The target is a bacterial DUF1905 domain-containing protein: MLRYEMRAEIWVYPGKGGWHFVTLPVEFAARIKAAMAGLARPWGSLGITAAIGKTKWQTSLFPDKASGSLLLPVKASVRQREGLKAGDSPTLTIEVEL

The starting antibody Fv, numbered sequentially along each chain: VH: QVQLVQSGAEVKKPGSSVKVSCKASGGSISTNDVSWVRQAPGQGLEWMGWIIPKSGMKNYAQKFQGRVIITADESSNTAYMELNSLKSEDTAVYYCAKEVTEETSSGSSTSLDALVIWGQGTMVTVSS VL: DIVLTQTPLSLPVSLGDQASISCRSSQSIDPDPDDSFLHWYLQKPGQSPKLLIYKFSNRFSGVPDRFSGSGSGTDFTLKISRVEAEDLGVYFCSQDSMEEGITFGAGTKLELK

The predicted pose of the binder on its target:
Amino acid sequence: MLRYEMRAEIWVYPGKGGWHFVTLPVEFAARIKAAMAGLARPWGSLGITAAIGKTKWQTSLFPDKASGSLLLPVKASVRQREGLKAGDSPTLTIEVEL
Amino acid sequence: QVQLVQSGAEVKKPGSSVKVSCKASGGSISTNDVSWVRQAPGQGLEWMGWIIPKSGMKNYAQKFQGRVIITADESSNTAYMELNSLKSEDTAVYYCAKEVTEETSSGSSTSLDALVIWGQGTMVTVSS
Amino acid sequence: DIVLTQTPLSLPVSLGDQASISCRSSQSIDPDPDDSFLHWYLQKPGQSPKLLIYKFSNRFSGVPDRFSGSGSGTDFTLKISRVEAEDLGVYFCSQDSMEEGITFGAGTKLELK
């Protein structure tokens, strides 16, 4: 299991009806991608456990060409419970189970 | 208006792979989700996965994780679905389908978040 | 995983009848806060599916006003006020969300008695 803590800005994906993401730091994304390369399977999205403040939830990491990194969705229910909006930079924890 | 044209029917042996193409014309493949949906003979619709070609972001249905590869080539305006380790249960018509965004009267854009444009379907038959 | 259960699976009608098709979701489909939506498609024999109703109740362009969608939470309904021959085929409800992907109901075949 891989565990990371980070601070990242929430942003809105253009053209996708309010999809909110954080972009993982590139070095964390690189470590996750390297760990996945050893599993010899196709990779669409990666299931993970995320936490912000008091809220813990299951979500996925999505590859993104533009950043060269992984995107983590911050769904509306999490934003509502934690009082978050686009432009905020919360501290989040992710746990990747390989 | 965007149209999606798929590659032709294929007959495959069990254990092999198929790669179906989906070429957009009259518009770009790149900006909205492209989904792949299959339908076995006499059966319902089964979503396989989507890709946003511009970002490369993609998601696969759990049932197909590890066997399906969805890709897109912006330069050829074409999306692809590859399904590996074919079984007879994979005999189906495979569709690509695309979401669209509507412009409002105020000039904003709103996604329908629905599959509006569908390809004609590609029959893939898996038999020994 | 979200499961959509359609009832009935087969709906025999006479032309001019009203028709009603139910779709029940295993989880609430809520656009706020979940960014999740329910849609309806029609597939005629030998054709690709086509969108009828998007985001619960909005008729797609060119869809006649005899089609209406309603419902919220876990219970959704498609109604056809006066069935015409062009309406025959299989109707699918579908949910769409980013992380769950897309789910289809099993379909309801609207056919002549």
């Amino acid at each position: 299991m891989l565990r990371y803590e980070m601070r990242a800005e929430i942003w809105v994906y253009p053209g996708k009806g309010g999809w909110h993401f954080v972009t993982l730091p590139v070095e964390f994304a690189a470590r996750i991608k390297a760990a996945m390369a050893g599993l010899a399977r196709p990779w669409g999205s990666l299931g993970i456990t995320a936490a912000i403040g008091k809220t813990k939830w299951q979500t996925s990491l999505f590859p993104d060409k533009a950043s060269g990194s992984l995107l983590l969705p911050v769904k509306a229910s999490v934003r509502q419970r934690e009082g978050l909006k686009a432009g905020d930079s919360p501290t989040l924890t992710i746990e990747v189970e390989l | 208006q965007v149209q999606l044209v798929q590659s032709g029917a294929e007959v495959k042996k069990p254990g092999s792979s198929v790669k179906v193409s989906c070429k957009a014309s009259g518009g770009s493949i790149s900006t909205n989700d492209v989904s792949w949906v299959r339908q076995a003979p006499g059966q319902g619709l089964e979503w396989m996965g989507w890709i946003i070609p511009k970002s490369g972001m993609k998601n696969y249905a759990q049932k197909f994780q590890g066997r399906v590869i969805i890709t897109a080539d912006e330069s050829s305006n074409t999306a692809y679905m590859e399904l590996n380790s074919l079984k007879s249960e994979d005999t189906a018509v495979y569709y690509c389908a695309k979401e669209v965004t509507e412009e409002t009267s105020s000039g904003s854009s709103t996604s329908l978040d629905a599959l509006v444009i569908w390809g004609q379907g590609t029959m893939v038959t898996v038999s020994s | 995983d979200i499961v959509l259960t359609q009832t009935p699976l087969s709906l025999p009608v006479s032309l001019g009848d009203q028709a009603s098709i139910s779709c029940r979701s295993s989880q609430s489909i809520d656009p706020d806060p979940d960014d999740s939506f329910l849609h309806w498609y029609l597939q005629k024999p030998g054709q690709s599916p086509k969108l009828l109703i998007y985001k619960f109740s909005n008729r797609f362009s060119g869809v006649p006003d005899r089609f209406s969608g309603s419902g919220s939470g876990t219970d959704f309904t498609l109604k056809i006020s006066r069935v015409e021959a062009e309406d025959l085929g299989v109707y699918f409800c579908s949910q769409d969300s980013m992380e769950e992907g897309i789910t289809f109901g099993a379909g309801t075949k609207l056919e002549l008695k």

All structures and outcomes here were computed rather than measured, with each edit judged by comparing predicted interfaces.

## Round 1: Heavy-chain E99

The heavy-chain E99→R variant's predicted engagement with the target faded sharply. In CDR-H3, E99 had formed a salt bridge with target K16. Arginine left no reliable pose, probably because it set a positive charge against that lysine.

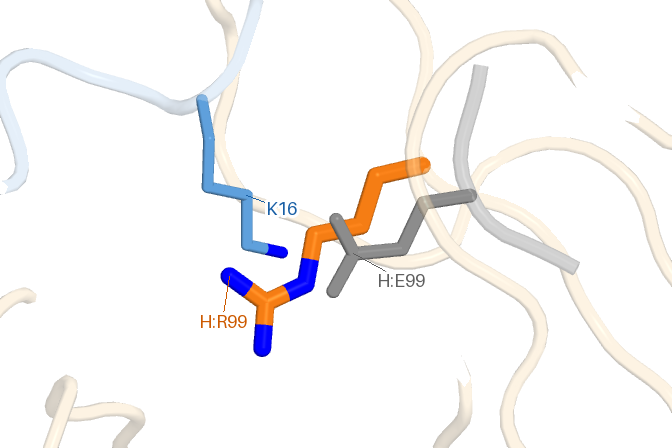
Heavy-chain E99→R beside target K16, with the old side chain gray, the new one orange and the target blue. Dashes in these pictures mark polar contacts in a single prediction; the discussion ignores those that don't recur across predictions.

## Round 2: Heavy-chain T101

With heavy-chain T101→H, the model bound about as tightly as the working design. The CDR-H3 threonine had no steady contact, whereas histidine hydrogen-bonded to the target's G15 backbone, and heavy-chain Y60 met target W43. The extra contacts brought no clear advantage, so T101 stayed.

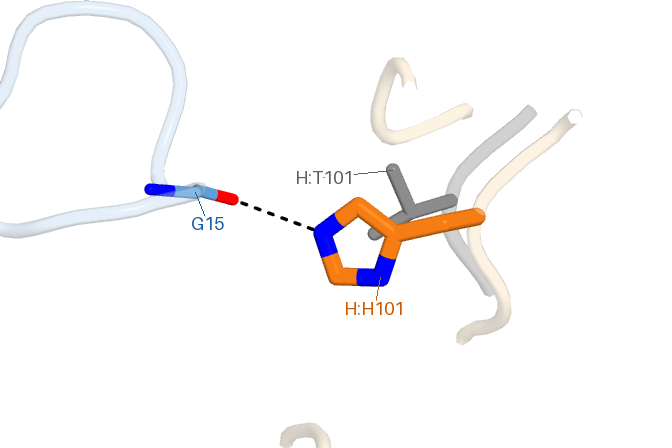
Heavy-chain T101→H with target G15.

## Round 3: Heavy-chain K54

Swapped into the working design, heavy-chain K54→I severely impaired predicted binding. This CDR-H2 lysine had only grazed target K65, yet the isoleucine variant could not be placed with confidence. So light a contact does not explain the loss.

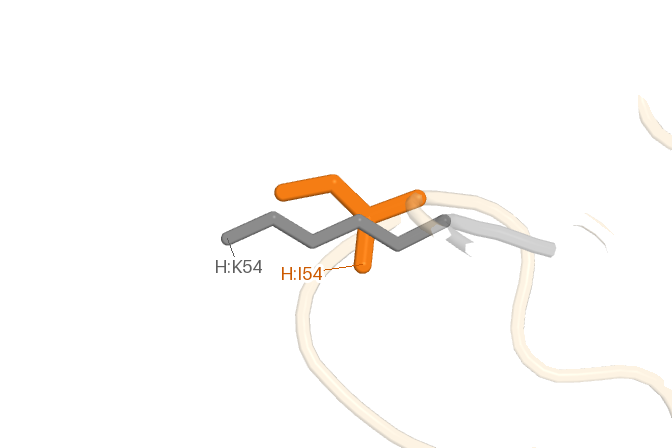
Heavy-chain K54→I, with no target residue close enough to draw.

## Round 4: Light-chain D35

Light-chain D35→Y was predicted to be highly detrimental to binding. The CDR-L1 aspartate had brushed target G17 and G18, and with tyrosine the pose became uncertain. A bulky ring may not fit so near the backbone of that target loop.

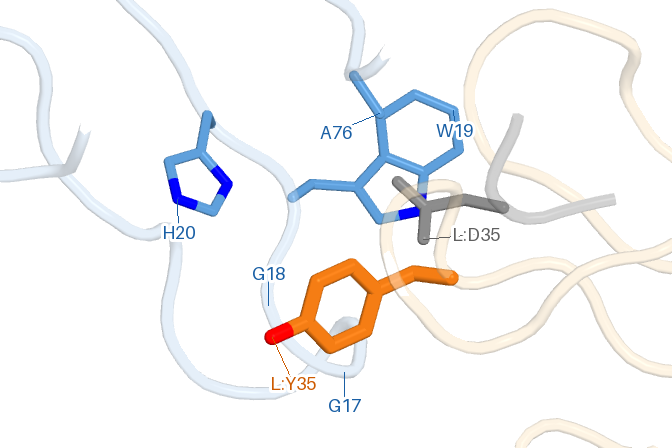
Light-chain D35→Y with target G17, G18, W19, H20 and A76.

## Round 5: Heavy-chain S55 and N59

When heavy-chain S55→A/N59→R was applied, computed binding went down. In CDR-H2, S55 had hydrogen-bonded to target Y13 and the K65 backbone, while N59 lay against target F62. No dependable pose emerged, and either the missing hydroxyl or the long, charged arginine could have been responsible.

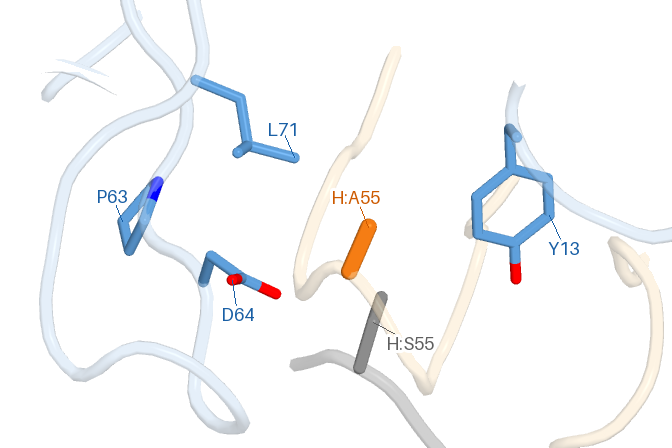
Heavy-chain S55→A with target Y13, P63, D64 and L71.

## Round 6: Heavy-chain I52 and K58

There was reason to expect much weaker binding from heavy-chain I52→P/K58→S. I52 had rested against target Y13, and K58 against target G44. The variant found no convincing pose. Proline may have distorted CDR-H2, but its effect could not be separated from the shortening at position 58.

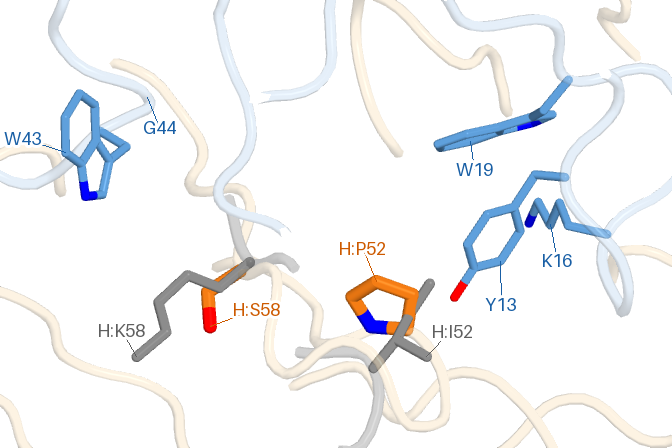
Heavy-chain I52→P/K58→S with target Y13, K16, W19, W43 and G44.

## Round 7: Heavy-chain E103

The heavy-chain E103→R variant's predicted engagement remained steady. Neither side chain made lasting target contact from this part of CDR-H3, which probably explains why reversing the charge mattered so little. Heavy-chain Q65 gained a hydrogen bond to the target's S45 backbone, but the edit was not kept.

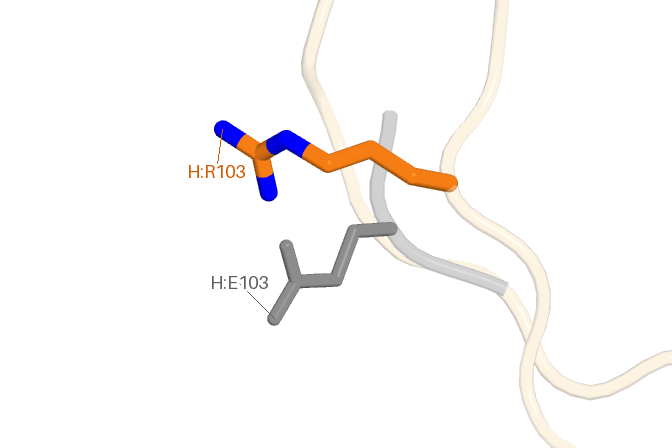
Heavy-chain E103→R, with the old binder laid onto the new pose and no target residue close enough to draw.

## Round 8: Heavy-chain D33

With heavy-chain D33→Q, the model bound more tightly. The CDR-H1 aspartate had formed a salt bridge with target K16. Glutamine hydrogen-bonded to that lysine and also leaned on target W19, which heavy-chain M57 now reached too. Covering the tryptophan apparently outweighed the lost charge, and Q33 joined the working design.

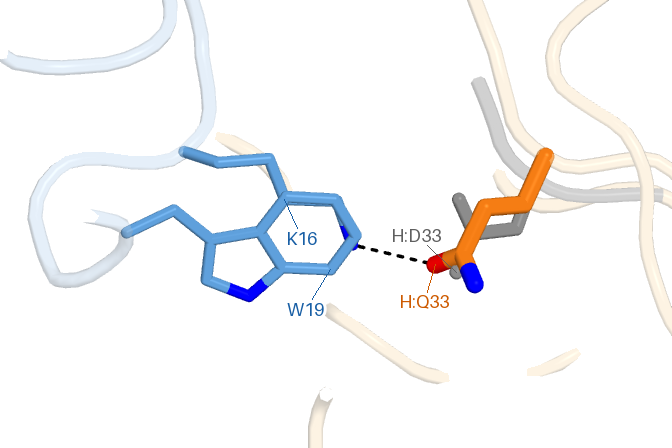
Heavy-chain D33→Q with target K16 and W19.

## Round 9: Light-chain P33

Light-chain P33→S boosted predicted binding and was carried forward. Proline had sat against target A76 and Q80, while serine only skimmed A76. Its CDR-L1 neighbours shifted: light-chain D34 gained target G18 and a salt bridge to R79, and light-chain D35 traded target G18 for K75. Removing the rigid proline may have let the loop settle, although heavy-chain S55 lost its hydrogen bond to target Y13.

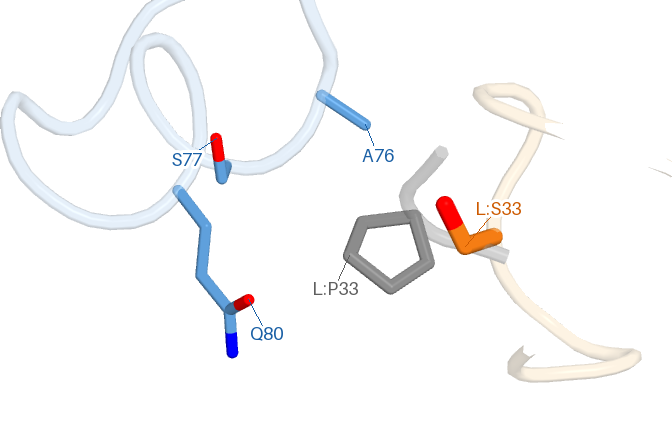
Light-chain P33→S with target A76, S77 and Q80.

## Round 10: Heavy-chain M57 and light-chain D35

Heavy-chain M57→Y/light-chain D35→N was likely very detrimental to binding. M57 had nestled among target Y13, W19, F21, F62 and L71. D35 had contacted target K75 and hydrogen-bonded to the backbone of A76 and S77. With no trustworthy pose afterwards, a rigid ring crowding the hydrophobic patch and the loss of aspartate's charge were both plausible causes.

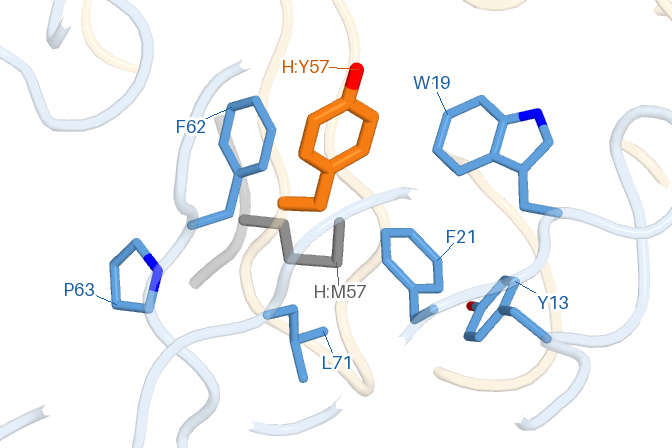
Heavy-chain M57→Y with target Y13, W19, F21, F62, P63 and L71.

## Round 11: Heavy-chain S55

When heavy-chain S55→Q was applied, computed binding fell steeply. Glutamine kept the backbone hydrogen bond with target K65 and added contact with Y13. However, heavy-chain Q33 lost target K16 and W19, and heavy-chain I52 also lost W19. The larger side chain seemingly shifted the fit, and new CDR-H3 contacts with target K16 and G17 did not compensate.

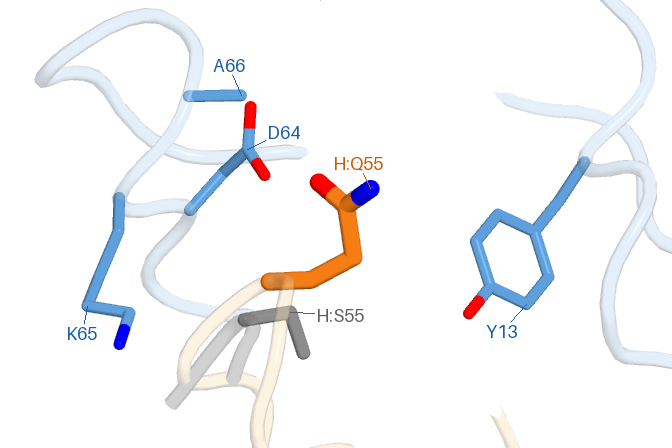
Heavy-chain S55→Q with target Y13, D64, K65 and A66.

## Round 12: Heavy-chain W50 and light-chain M98

Heavy-chain W50→I/light-chain M98→V was expected to make binding far weaker. W50 in CDR-H2 and M98 in CDR-L3 had both pressed against target W19 and F62, with M98 also reaching F21 and P73. The modelled pose became unreliable. Both replacements are smaller and may have left gaps, though neither was tested alone.

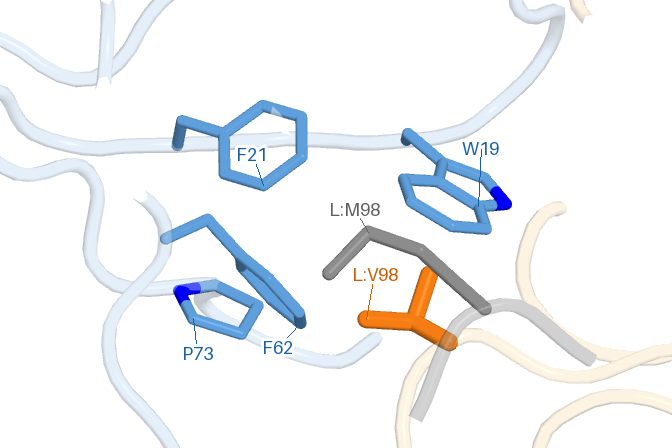
Light-chain M98→V with target W19, F21, F62 and P73.

## Round 13: Light-chain S33 and M98

The light-chain S33→L/M98→L variant's predicted engagement intensified, and both edits entered the working design. L33 rested on target A76, which serine had scarcely reached. L98 retained methionine's contacts with target W19, F21 and F62 but gave up P73. Leucine plausibly suited both nonpolar surfaces, though the credit belonged to the pair.

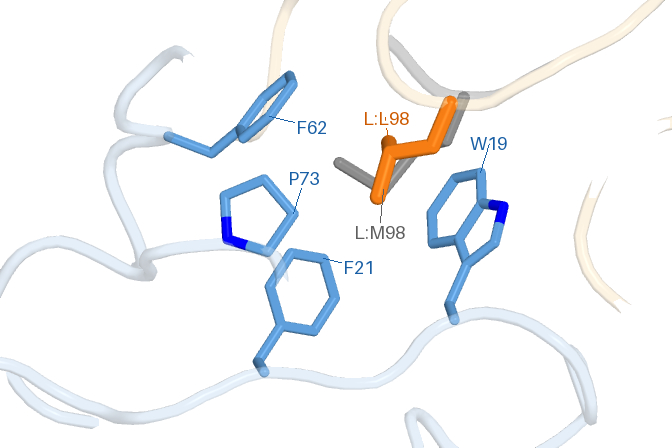
Light-chain M98→L with target W19, F21, F62 and P73.

## Round 14: Light-chain S36

With light-chain S36→T, the model bound much like the working design. Neither residue made steady target contact from this CDR-L1 position, so the added methyl group presumably had nothing to engage. S36 stayed.

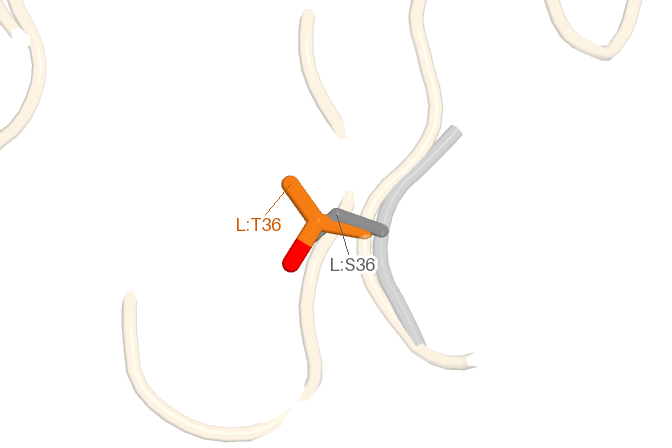
Light-chain S36→T, with no target residue close enough to draw.

## Round 15: Heavy-chain D113

Swapped in, heavy-chain D113→E did not appreciably alter predicted binding. Both acids formed a salt bridge from CDR-H3 to target K16, and glutamate also lay along the lysine. Charge seemed to matter more than length, and D113 remained.

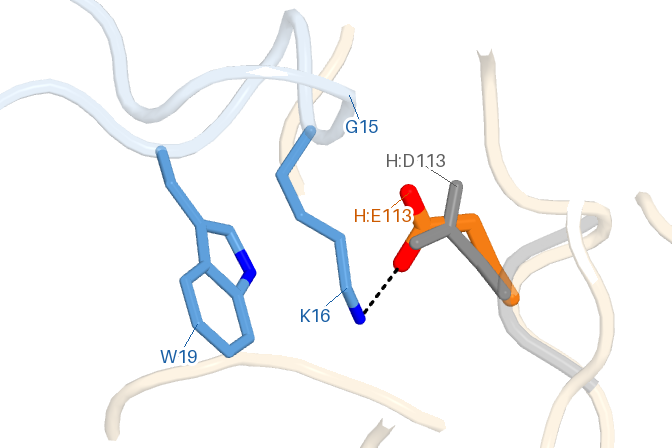
Heavy-chain D113→E with target G15, K16 and W19.

## Round 16: Heavy-chain Q33 and I52

Heavy-chain Q33→D/I52→F was predicted to be strongly detrimental. F52 kept isoleucine's contacts with target Y13 and W19 and added K16. The restored aspartate held neither K16 nor W19, and heavy-chain S111 lost its backbone hydrogen bond with target G15. Round 8 had already disfavored aspartate here, but the larger ring may also have displaced the target loop.

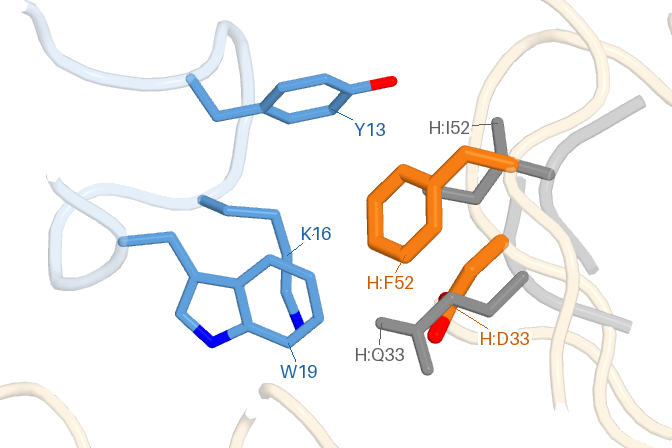
Heavy-chain Q33→D/I52→F with target Y13, K16 and W19.

## Round 17: Heavy-chain Q33

When heavy-chain Q33→V was applied, computed binding stayed about flat. Valine gave up the hydrogen bond to target K16 but still touched W19, suggesting that covering the tryptophan was this position's main job. Q33 was retained.

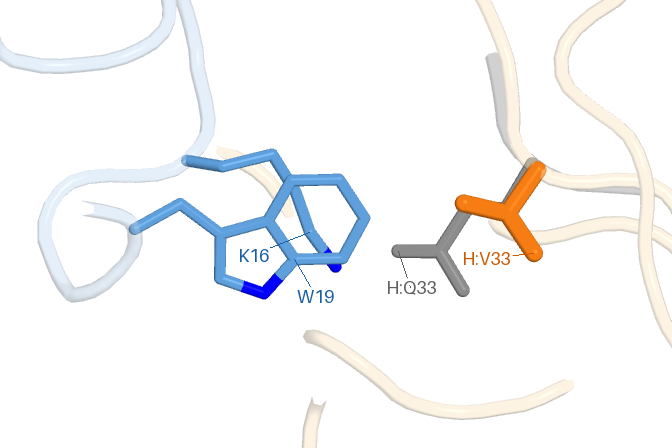
Heavy-chain Q33→V with target K16 and W19.

## What the target wants

The best design came from round 13 and carried heavy-chain D33→Q and light-chain P33→L/M98→L. It had a confidently modelled interface and was predicted to bind far better than the start.

Its sequence: VH: QVQLVQSGAEVKKPGSSVKVSCKASGGSISTNQVSWVRQAPGQGLEWMGWIIPKSGMKNYAQKFQGRVIITADESSNTAYMELNSLKSEDTAVYYCAKEVTEETSSGSSTSLDALVIWGQGTMVTVSS VL: DIVLTQTPLSLPVSLGDQASISCRSSQSIDPDLDDSFLHWYLQKPGQSPKLLIYKFSNRFSGVPDRFSGSGSGTDFTLKISRVEAEDLGVYFCSQDSLEEGITFGAGTKLELK

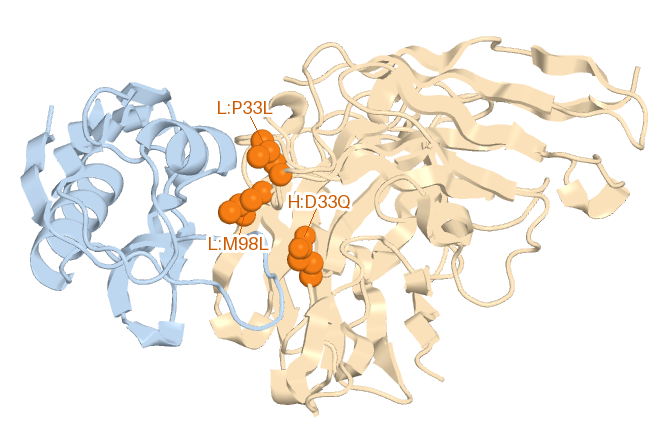
The final complex, with the target pale blue, the binder pale orange and side chains that differ from the start as orange spheres.

The predictions favor close, mostly hydrophobic cover for target Y13, W19, F21 and F62, supplied by heavy-chain W50, I52 and M57 and light-chain L98. At heavy-chain 33, they prefer a neutral residue that reaches target W19, either glutamine or valine.

Around that patch, they favor acids facing the target's positive charges: heavy-chain E99 and D113 (or E113) for K16, and light-chain D34 for R79. Near target A76, the preferred arrangement has light-chain D35 bonding to the backbone and leucine at light-chain 33, where even serine outperformed proline. Heavy-chain P53 and S55 hold target K65 through backbone hydrogen bonds, and light-chain E99 bonds to target T59.

The modelled results argue against a positive charge at heavy-chain 99, isoleucine at heavy-chain 54, and added bulk at heavy-chain 55 or light-chain 35. Changes to heavy-chain W50, I52 and M57 also call for caution, although each was tested only in a pair. The edits tried at heavy-chain 101 and 103 and light-chain 36 offered no clear predicted gain.